# Interface chemistry of a nanobody designed against 4a-hydroxytetrahydrobiopterin dehydratase

The target is 4a-hydroxytetrahydrobiopterin dehydratase from a Verrucomicrobiales bacterium. The site spans several strands and their neighbouring loops and helices.

Target sequence: MPVKITDDQLPRLLHDHPGWTVEGGQLARVFVFGSYLDGVEFARRVAIEAEALNHHPDIHIGWRKVTLRVSTHSAMAITTLDFDFVERAGAVWAAFAGS

Starting nanobody: QVQLVESGGGLVQAGGSLRLSCAASGFKSNDYQAYWYRQAPGKEREWVAAITWDGDYTEYADSVKGRFTISRDNAKNTVYLQMNSLKPEDTAVYYCYVDPRNSYWGQGTQVTVSA

Co-folded model of the target and the binder:
């Protein structure tokens, strides 16, 4: 069961995930790339993690840029499930960018 | 040892300009992408600008497009944020953040824009 993140918890969680912000009630992060196709491949790998978690962000693929936005619609809030996704997206980014 | 030091903040009147610097040590200039974030009192931190490792590509938040310019000087291993046409709503602590291999966060530099 996803648990809503309280106002007391949110600053520490954001501190632990420094690339992420809160925009319009969603967790959001902008990623930039050395090429358009690197962004597309990053988005593909993130989508695989979203399917495995059964929790899906909005993925916006722009020119050499990918923006991820996620919240828990059924709770109308940011929950522990959103941060589970953030952790998985972080792992994709680390492995992807390490080459 | 990796260190990020922001500087260049201060008090400025609306319409004025400031240039922020982020001096990075412990990184090679081609080993990181850089970002500027800001956090105003009582608000969540927000992304402001990003630049790729080679300086070839930049992106900006809609609220600052056309007013702010991110750049880098790889010889000095330093990232800059040129802020023009400043508005009171730009008042915040500005943070430098580098990515990917080791996510590092600077201590921030205060920018205050008076009406």
């Amino acid at each position: 069961m996803p648990v809503k993140i309280t106002d007391d918890q949110l600053p520490r969680l954001l501190h632990d995930h420094p690339g992420w912000t809160v925009e319009g009630g969603q967790l959001a992060r902008v990623f930039v790339f050395g090429s358009y196709l690197d962004g597309v491949e990053f988005a593909r790998r993130v989508a695989i993690e979203a399917e495995a978690l059964n929790h899906h962000p909005d993925i916006h693929i722009g020119w050499r840029k990918v923006t991820l936005r996620v919240s828990t619609h059924s709770a109308m809030a940011i929950t522990t499930l959103d941060f589970d996704f953030v952790e998985r997206a972080g792992a994709v980014w680390a492995a992807f960018a390490g080459s | 040892q990796v260190q990020l030091v922001e500087s260049g903040g201060g008090l400025v009147q609306a319409g004025g300009s400031l240039r922020l610097s982020c001096a990075a040590s412990g990184f090679k200039s081609n080993d990181y992408q850089a970002y500027w974030y800001r956090q105003a009192p009582g608000k969540e931190r927000e992304w402001v600008a990003a630049i790729t490792w080679d300086g070839d590509y930049t992106e900006y938040a809609d609220s600052v497009k056309g007013r702010f310019t991110i750049s880098r000087d790889n010889a000095k291993n330093t990232v800059y944020l040129q802020m023009n046409s400043l508005k009171p709503e730009d008042t915040a602590v500005y943070y430098c953040y580098v990515d990917p291999r080791n996510s590092y966060w600077g201590q921030g530099t205060q920018v205050t824009v008076s009406a």

Numbering is sequential along each chain, without an antibody scheme. All structures and binding effects described here are computed predictions, not laboratory measurements. Each mutant is made from the incumbent, the best binder so far, and its edits are carried forward only where stated.

## 1. p.Tyr57Asp

Binder Tyr57, in CDR2, lies against target Val32, Trp63 and Arg64 and hydrogen-bonds to the Trp63 backbone. When p.Tyr57Asp is introduced, the predicted complex is much weaker. No reliable binding geometry emerges, probably because a small carboxylate cannot replace the ring's broad surface, even beside an arginine.

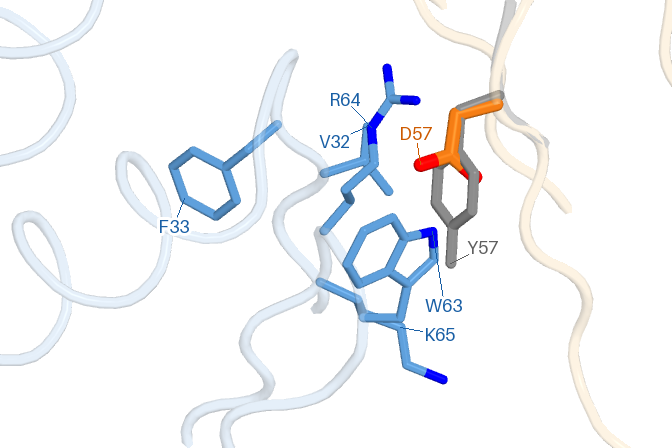
The p.Tyr57Asp edit near target Val32, Trp63 and Arg64, with the old side chain gray, the new one orange and target residues blue. Throughout, dashed lines are the polar contacts of just the one model drawn; the text goes by what most predictions agree on, which may be fewer bonds.

## 2. p.Ala50Leu

Binder Ala50, in CDR2, rests against target Val32. With the incumbent as the baseline, p.Ala50Leu sharply lowers predicted affinity. The binder cannot be placed with confidence, suggesting too little room for leucine.

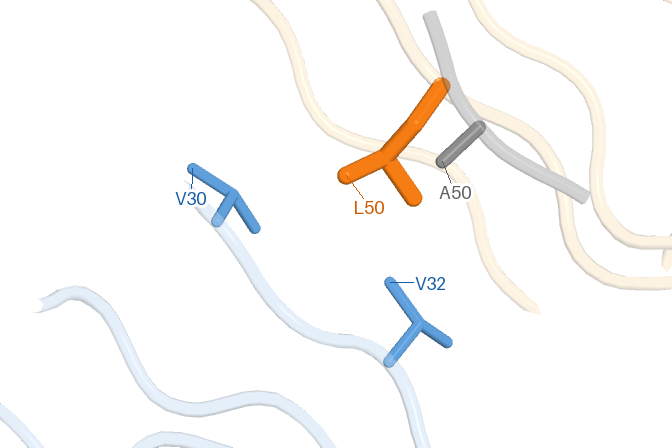
The p.Ala50Leu edit near target Val30 and Val32.

## 3. p.Thr52Ile + p.Tyr57His + p.Tyr97Trp + p.Asp99Tyr

In CDR2, Thr52 grazes target Val32, Phe33 and Arg64, while binder Tyr57 covers target Val32, Trp63 and Arg64. In CDR3, Tyr97 meets target Pro18, and binder Asp99 forms a salt bridge with target Arg29 and a hydrogen bond with target Trp93. These edits leave the binder's modelled hold far looser. Its placement becomes uncertain; losing the salt bridge may contribute, but no edit is isolated.

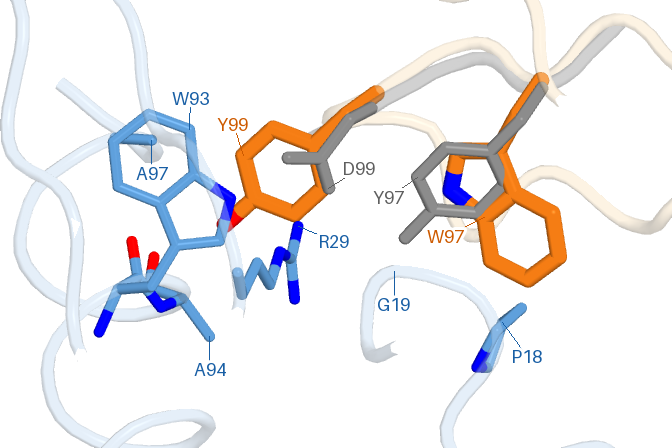
The p.Tyr97Trp + p.Asp99Tyr edits near target Pro18, Arg29 and Trp93.

## 4. p.Asp31Arg

Binder Asp31, in CDR1, has no persistent target contact. Taken on its own, p.Asp31Arg appears to favor binding in the model, and it is carried forward.

Arg31 also lacks a steady partner. Elsewhere, binder Tyr35 meets target Val32 and binder Arg45 hydrogen-bonds to the target Trp20 backbone. Binder Gln33 loses its hydrogen bond to target Val32, and binder Asp56 its salt bridge to target Arg64. The benefit seems indirect.

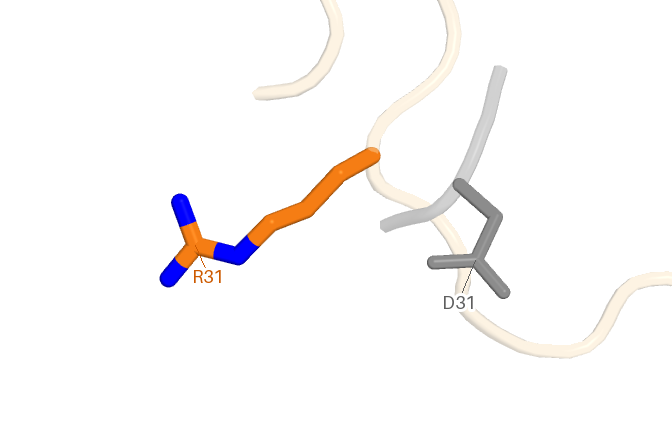
The p.Asp31Arg edit, with no target residue near enough to draw.

## 5. p.Arg101Tyr

Binder Arg101, in CDR3, touches target Gly98. Should the binder carry p.Arg101Tyr, its affinity is expected to hold about steady. Tyrosine makes no lasting contact, so the arginine's contact probably contributes little.

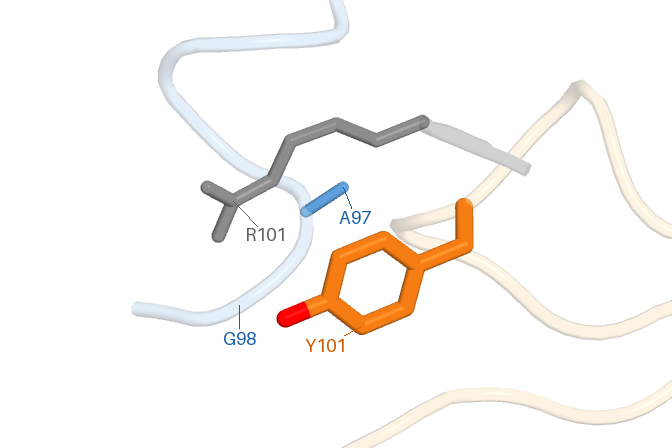
The p.Arg101Tyr edit near target Ala97 and Gly98.

## 6. p.Tyr57Trp

Binder Tyr57 still contacts target Val32, Trp63 and Arg64. For p.Tyr57Trp, the predicted outcome is essentially no change in affinity. Tryptophan gives up target Val32 but keeps the other contacts, including the hydrogen bond to the target Trp63 backbone. Another large aromatic apparently suffices.

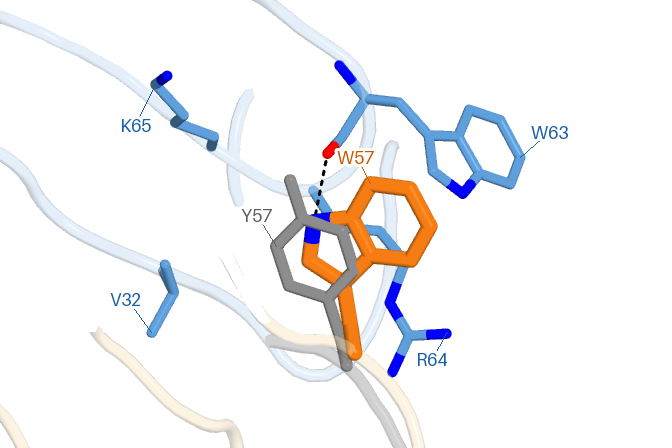
The p.Tyr57Trp edit near target Val32, Trp63 and Arg64.

## 7. p.Gln33Arg + p.Thr52Asn + p.Asp54Glu

Binder Gln33 (CDR1) and Thr52 lie against target Val32, while binder Asp54 (CDR2) skims target Arg64. When these edits are introduced, the computed complex is much weaker. It has no dependable arrangement. Arginine might crowd the target strand, although the three effects cannot be separated.

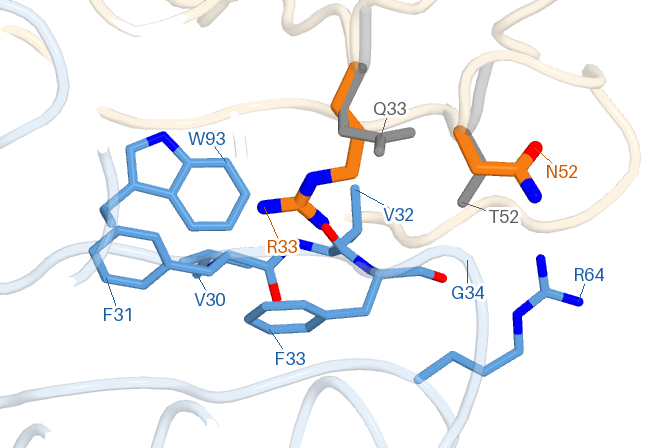
The p.Gln33Arg + p.Thr52Asn edits near target Val32, Phe33 and Arg64.

## 8. p.Tyr97Asp

Binder Tyr97 covers the target loop at Pro18 and Gly19. Relative to the incumbent, p.Tyr97Asp lowers predicted affinity. Aspartate scarcely reaches either residue, and binder Arg45 loses its hydrogen bond to target Trp20. The proline ring likely prefers a nonpolar neighbour to a short, charged one.

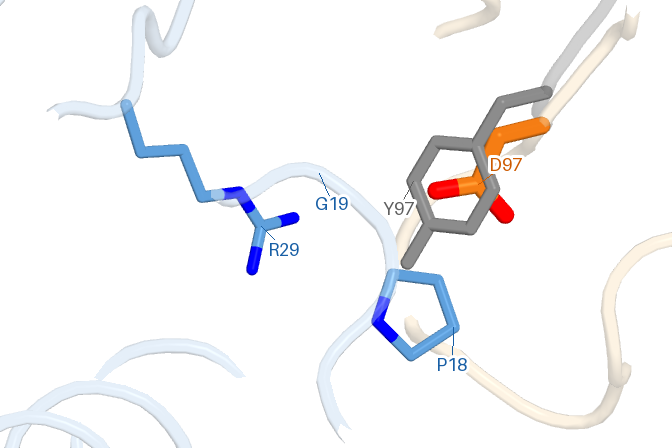
The p.Tyr97Asp edit near target Pro18, Gly19 and Arg29.

## 9. p.Ile51Trp

Binder Ile51, in CDR2, only brushes target Val32. The p.Ile51Trp edit leaves the modelled hold far tighter, and this mutant becomes the incumbent.

Trp51 is equally peripheral, but its surroundings shift. Binder Arg31 forms a main-chain hydrogen bond with target Ser99, binder Trp53 meets target Gly98, and binder Gln33 trades packing against target Val32 for a bond to its backbone. Binder Tyr57 loses target Val32, and binder Arg45 its bond to target Trp20. Tryptophan may act by repositioning the binder's loops.

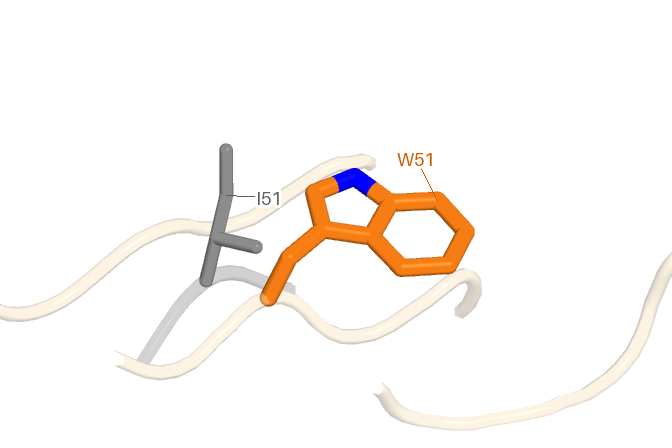
The p.Ile51Trp edit, with no target residue near enough to draw.

## 10. p.Asp54Glu + p.Tyr57Lys + p.Asp99Met

Binder Asp54 now touches target Gly34, near the like charge of target Asp38. Binder Tyr57 engages target Trp63 and Arg64, and binder Asp99 engages target Arg29 and Trp93. Taken together, these edits appear to disfavor modelled binding strongly. No trustworthy complex results, plausibly because both the aromatic ring and the salt bridge are removed.

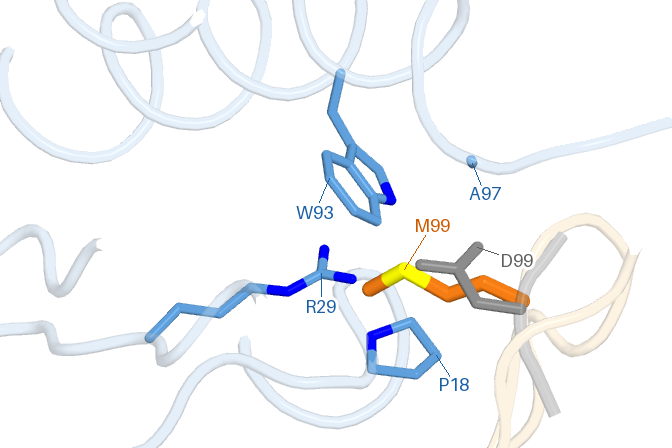
The p.Asp99Met edit near target Arg29 and Trp93.

## 11. p.Tyr57Ile

Binder Tyr57 lies against target Trp63 and Arg64, hydrogen-bonding to the former's backbone. Should the binder carry p.Tyr57Ile, its affinity is expected to fall steeply. Its position is unresolved, suggesting that hydrophobicity without a flat ring is insufficient here.

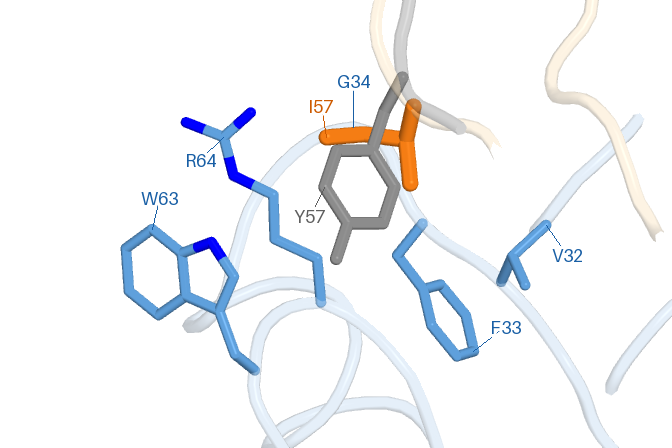
The p.Tyr57Ile edit near target Val32, Trp63 and Arg64.

## 12. p.Gln33Asn + p.Tyr97Met + p.Pro100Gly

Binder Gln33 bonds to the target Val32 backbone and touches target Trp93. In CDR3, Tyr97 meets target Pro18, and binder Pro100 lies along target Ala97, Gly98 and Ser99. The predicted outcome is a large gain of affinity, and all three edits are carried forward.

Binder Asn33 keeps the hydrogen bond and nestles against target Val32, binder Met97 retains target Pro18, and the binder's Gly100 backbone bonds to target Trp93. Binder Tyr35 and Asp54 gain bonds to the backbones of target Val32 and Gly34, respectively, and binder Ser103 reaches target Pro18. The binder's Arg31 bond to target Ser99 and its Trp53 packing against target Gly98 disappear. Glycine may let CDR3 settle differently, though the other edits could share the credit.

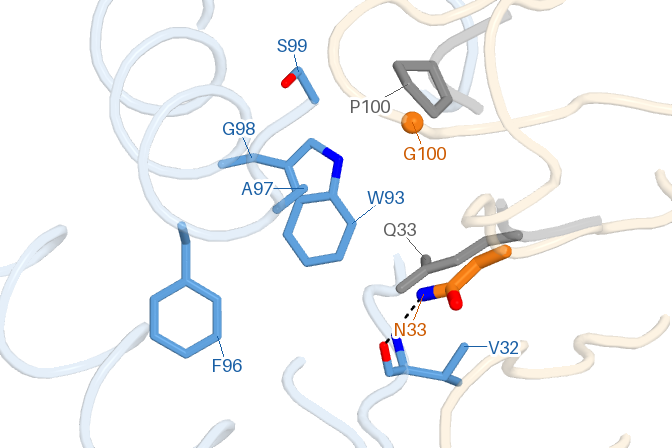
The p.Gln33Asn + p.Pro100Gly edits near target Val32, Trp93 and Ala97.

## 13. p.Tyr57Phe

Binder Tyr57 retains its contacts with target Trp63 and Arg64. When p.Tyr57Phe is introduced, the predicted complex is about as tight as before. Phenylalanine loses the hydrogen bond but covers target Val32, Trp63 and Arg64, implying that the ring matters more than the hydroxyl.

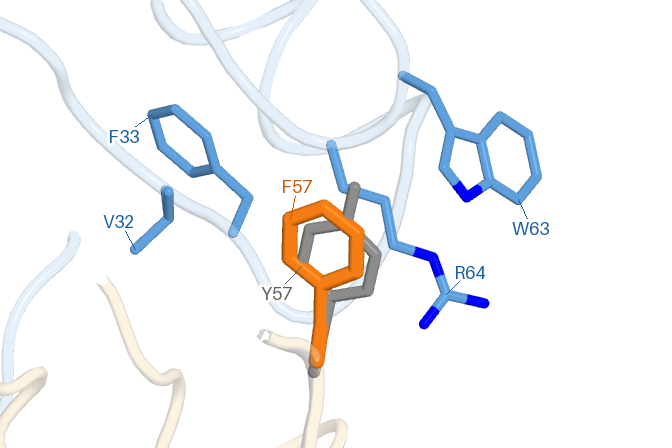
The p.Tyr57Phe edit near target Val32, Trp63 and Arg64.

## 14. p.Ser103Gly

Binder Ser103, in CDR3, sits against target Pro18. Compared with the incumbent, p.Ser103Gly keeps computed affinity near baseline. Glycine makes only glancing contact, so the serine side chain seems dispensable.

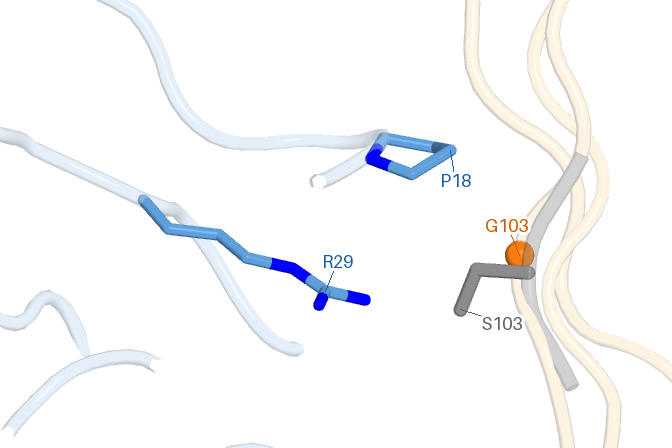
The p.Ser103Gly edit near target Pro18 and Arg29.

## 15. p.Gly100Pro

Binder Gly100 hydrogen-bonds through its backbone to target Trp93. The p.Gly100Pro edit leaves the predicted hold far looser. No well-defined complex remains, perhaps because proline restricts the conformation needed for that bond. This reversal shows glycine's importance in the present background, although earlier incumbents accommodate proline.

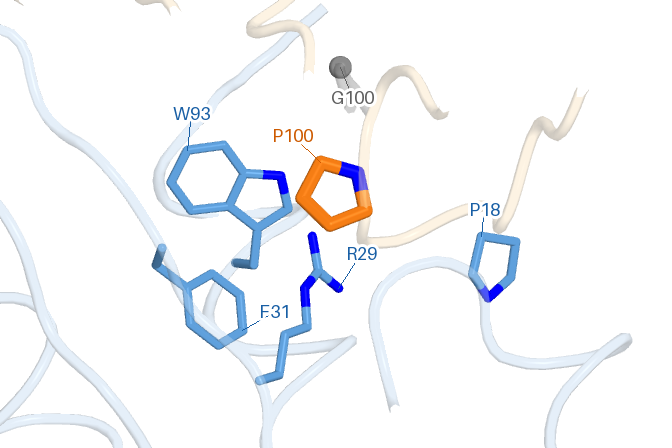
The p.Gly100Pro edit near target Arg29, Phe31 and Trp93.

## 16. p.Tyr35Gln + p.Trp51Arg + p.Asp54Leu + p.Tyr57Phe

Binder Tyr35, in CDR1, touches and hydrogen-bonds to target Val32, which binder Trp51 only brushes. Binder Asp54 bonds to target Gly34 near target Asp38, and binder Tyr57 engages target Trp63 and Arg64. Together, these edits appear to favor binding in the model, and all four are carried forward.

Binder Gln35 bonds to the target Val30 backbone, while binder Phe57 covers target Val32, Trp63 and Arg64. The binder's Arg51 remains peripheral and its Leu54 has no steady partner. Binder Trp47 gains contact with target Lys65, and binder Trp53 touches and hydrogen-bonds to target Gly98. Relief of repulsion from target Asp38 may help, but only p.Tyr57Phe has been examined alone, with little effect.

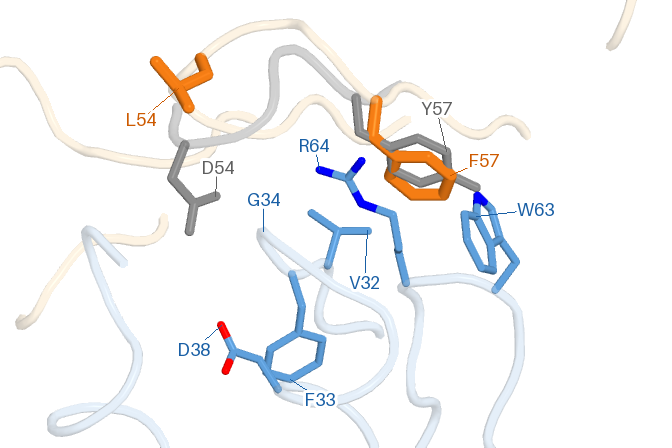
The p.Asp54Leu + p.Tyr57Phe edits near target Gly34, Asp38, Trp63 and Arg64.

## 17. p.Thr52Ile + p.Trp53Ser + p.Asp56Ser

In CDR2, Thr52 contacts target Val32 and Phe33, binder Trp53 bonds to the backbones of target Gly98 and Ser99, and binder Asp56 pairs with target Arg64. Should the binder carry these edits, its affinity is expected to fall. Binder Ile52 additionally reaches target Gly34, but neither serine holds a contact. Binder Arg45 and Met97 also lose target Thr21 and Gly19, respectively. The lost hydrogen bonds and salt bridge probably outweigh the extra packing.

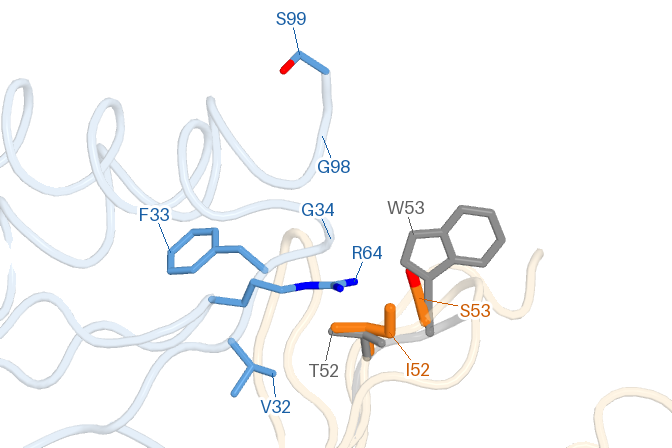
The p.Thr52Ile + p.Trp53Ser edits near target Val32, Phe33, Gly98 and Ser99.

## The final design and what the target favors

Mutant 16 is the best overall and is predicted to bind far better than the starting nanobody. It carries p.Asp31Arg + p.Gln33Asn + p.Tyr35Gln + p.Ile51Arg + p.Asp54Leu + p.Tyr57Phe + p.Tyr97Met + p.Pro100Gly.

Final sequence: QVQLVESGGGLVQAGGSLRLSCAASGFKSNRYNAQWYRQAPGKEREWVAARTWLGDFTEYADSVKGRFTISRDNAKNTVYLQMNSLKPEDTAVYYCMVDGRNSYWGQGTQVTVSA

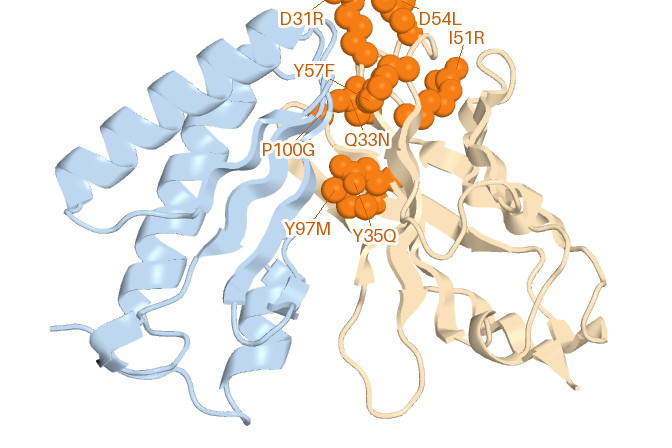
The final complex, with the target pale blue, the binder pale orange and side chains that differ from the start as orange spheres.

The predictions favor a binder that meets the target's Val30–Val32 strand with hydrogen-bonding amides at positions 33 and 35 and a small residue at 50. They favor a large aromatic at binder position 57 against target Trp63 and Arg64, nonpolar surface at 97 against target Pro18 and, in the final context, glycine at 100 beside target Trp93. Binder Trp53 and the salt-bridging Asp56 and Asp99 seem worth preserving, though they are changed only in combinations. The binder's framework residues Tyr37, Trp47 and Trp105 add contacts that remain untested, while its positions 31 and 51 show that edits with little direct contact can matter.

The predictions disfavor leucine's bulk at binder position 50, aspartate or isoleucine at 57, aspartate at 97 and a return to proline at 100. More tentatively, they favor keeping negative charge away from target Asp38.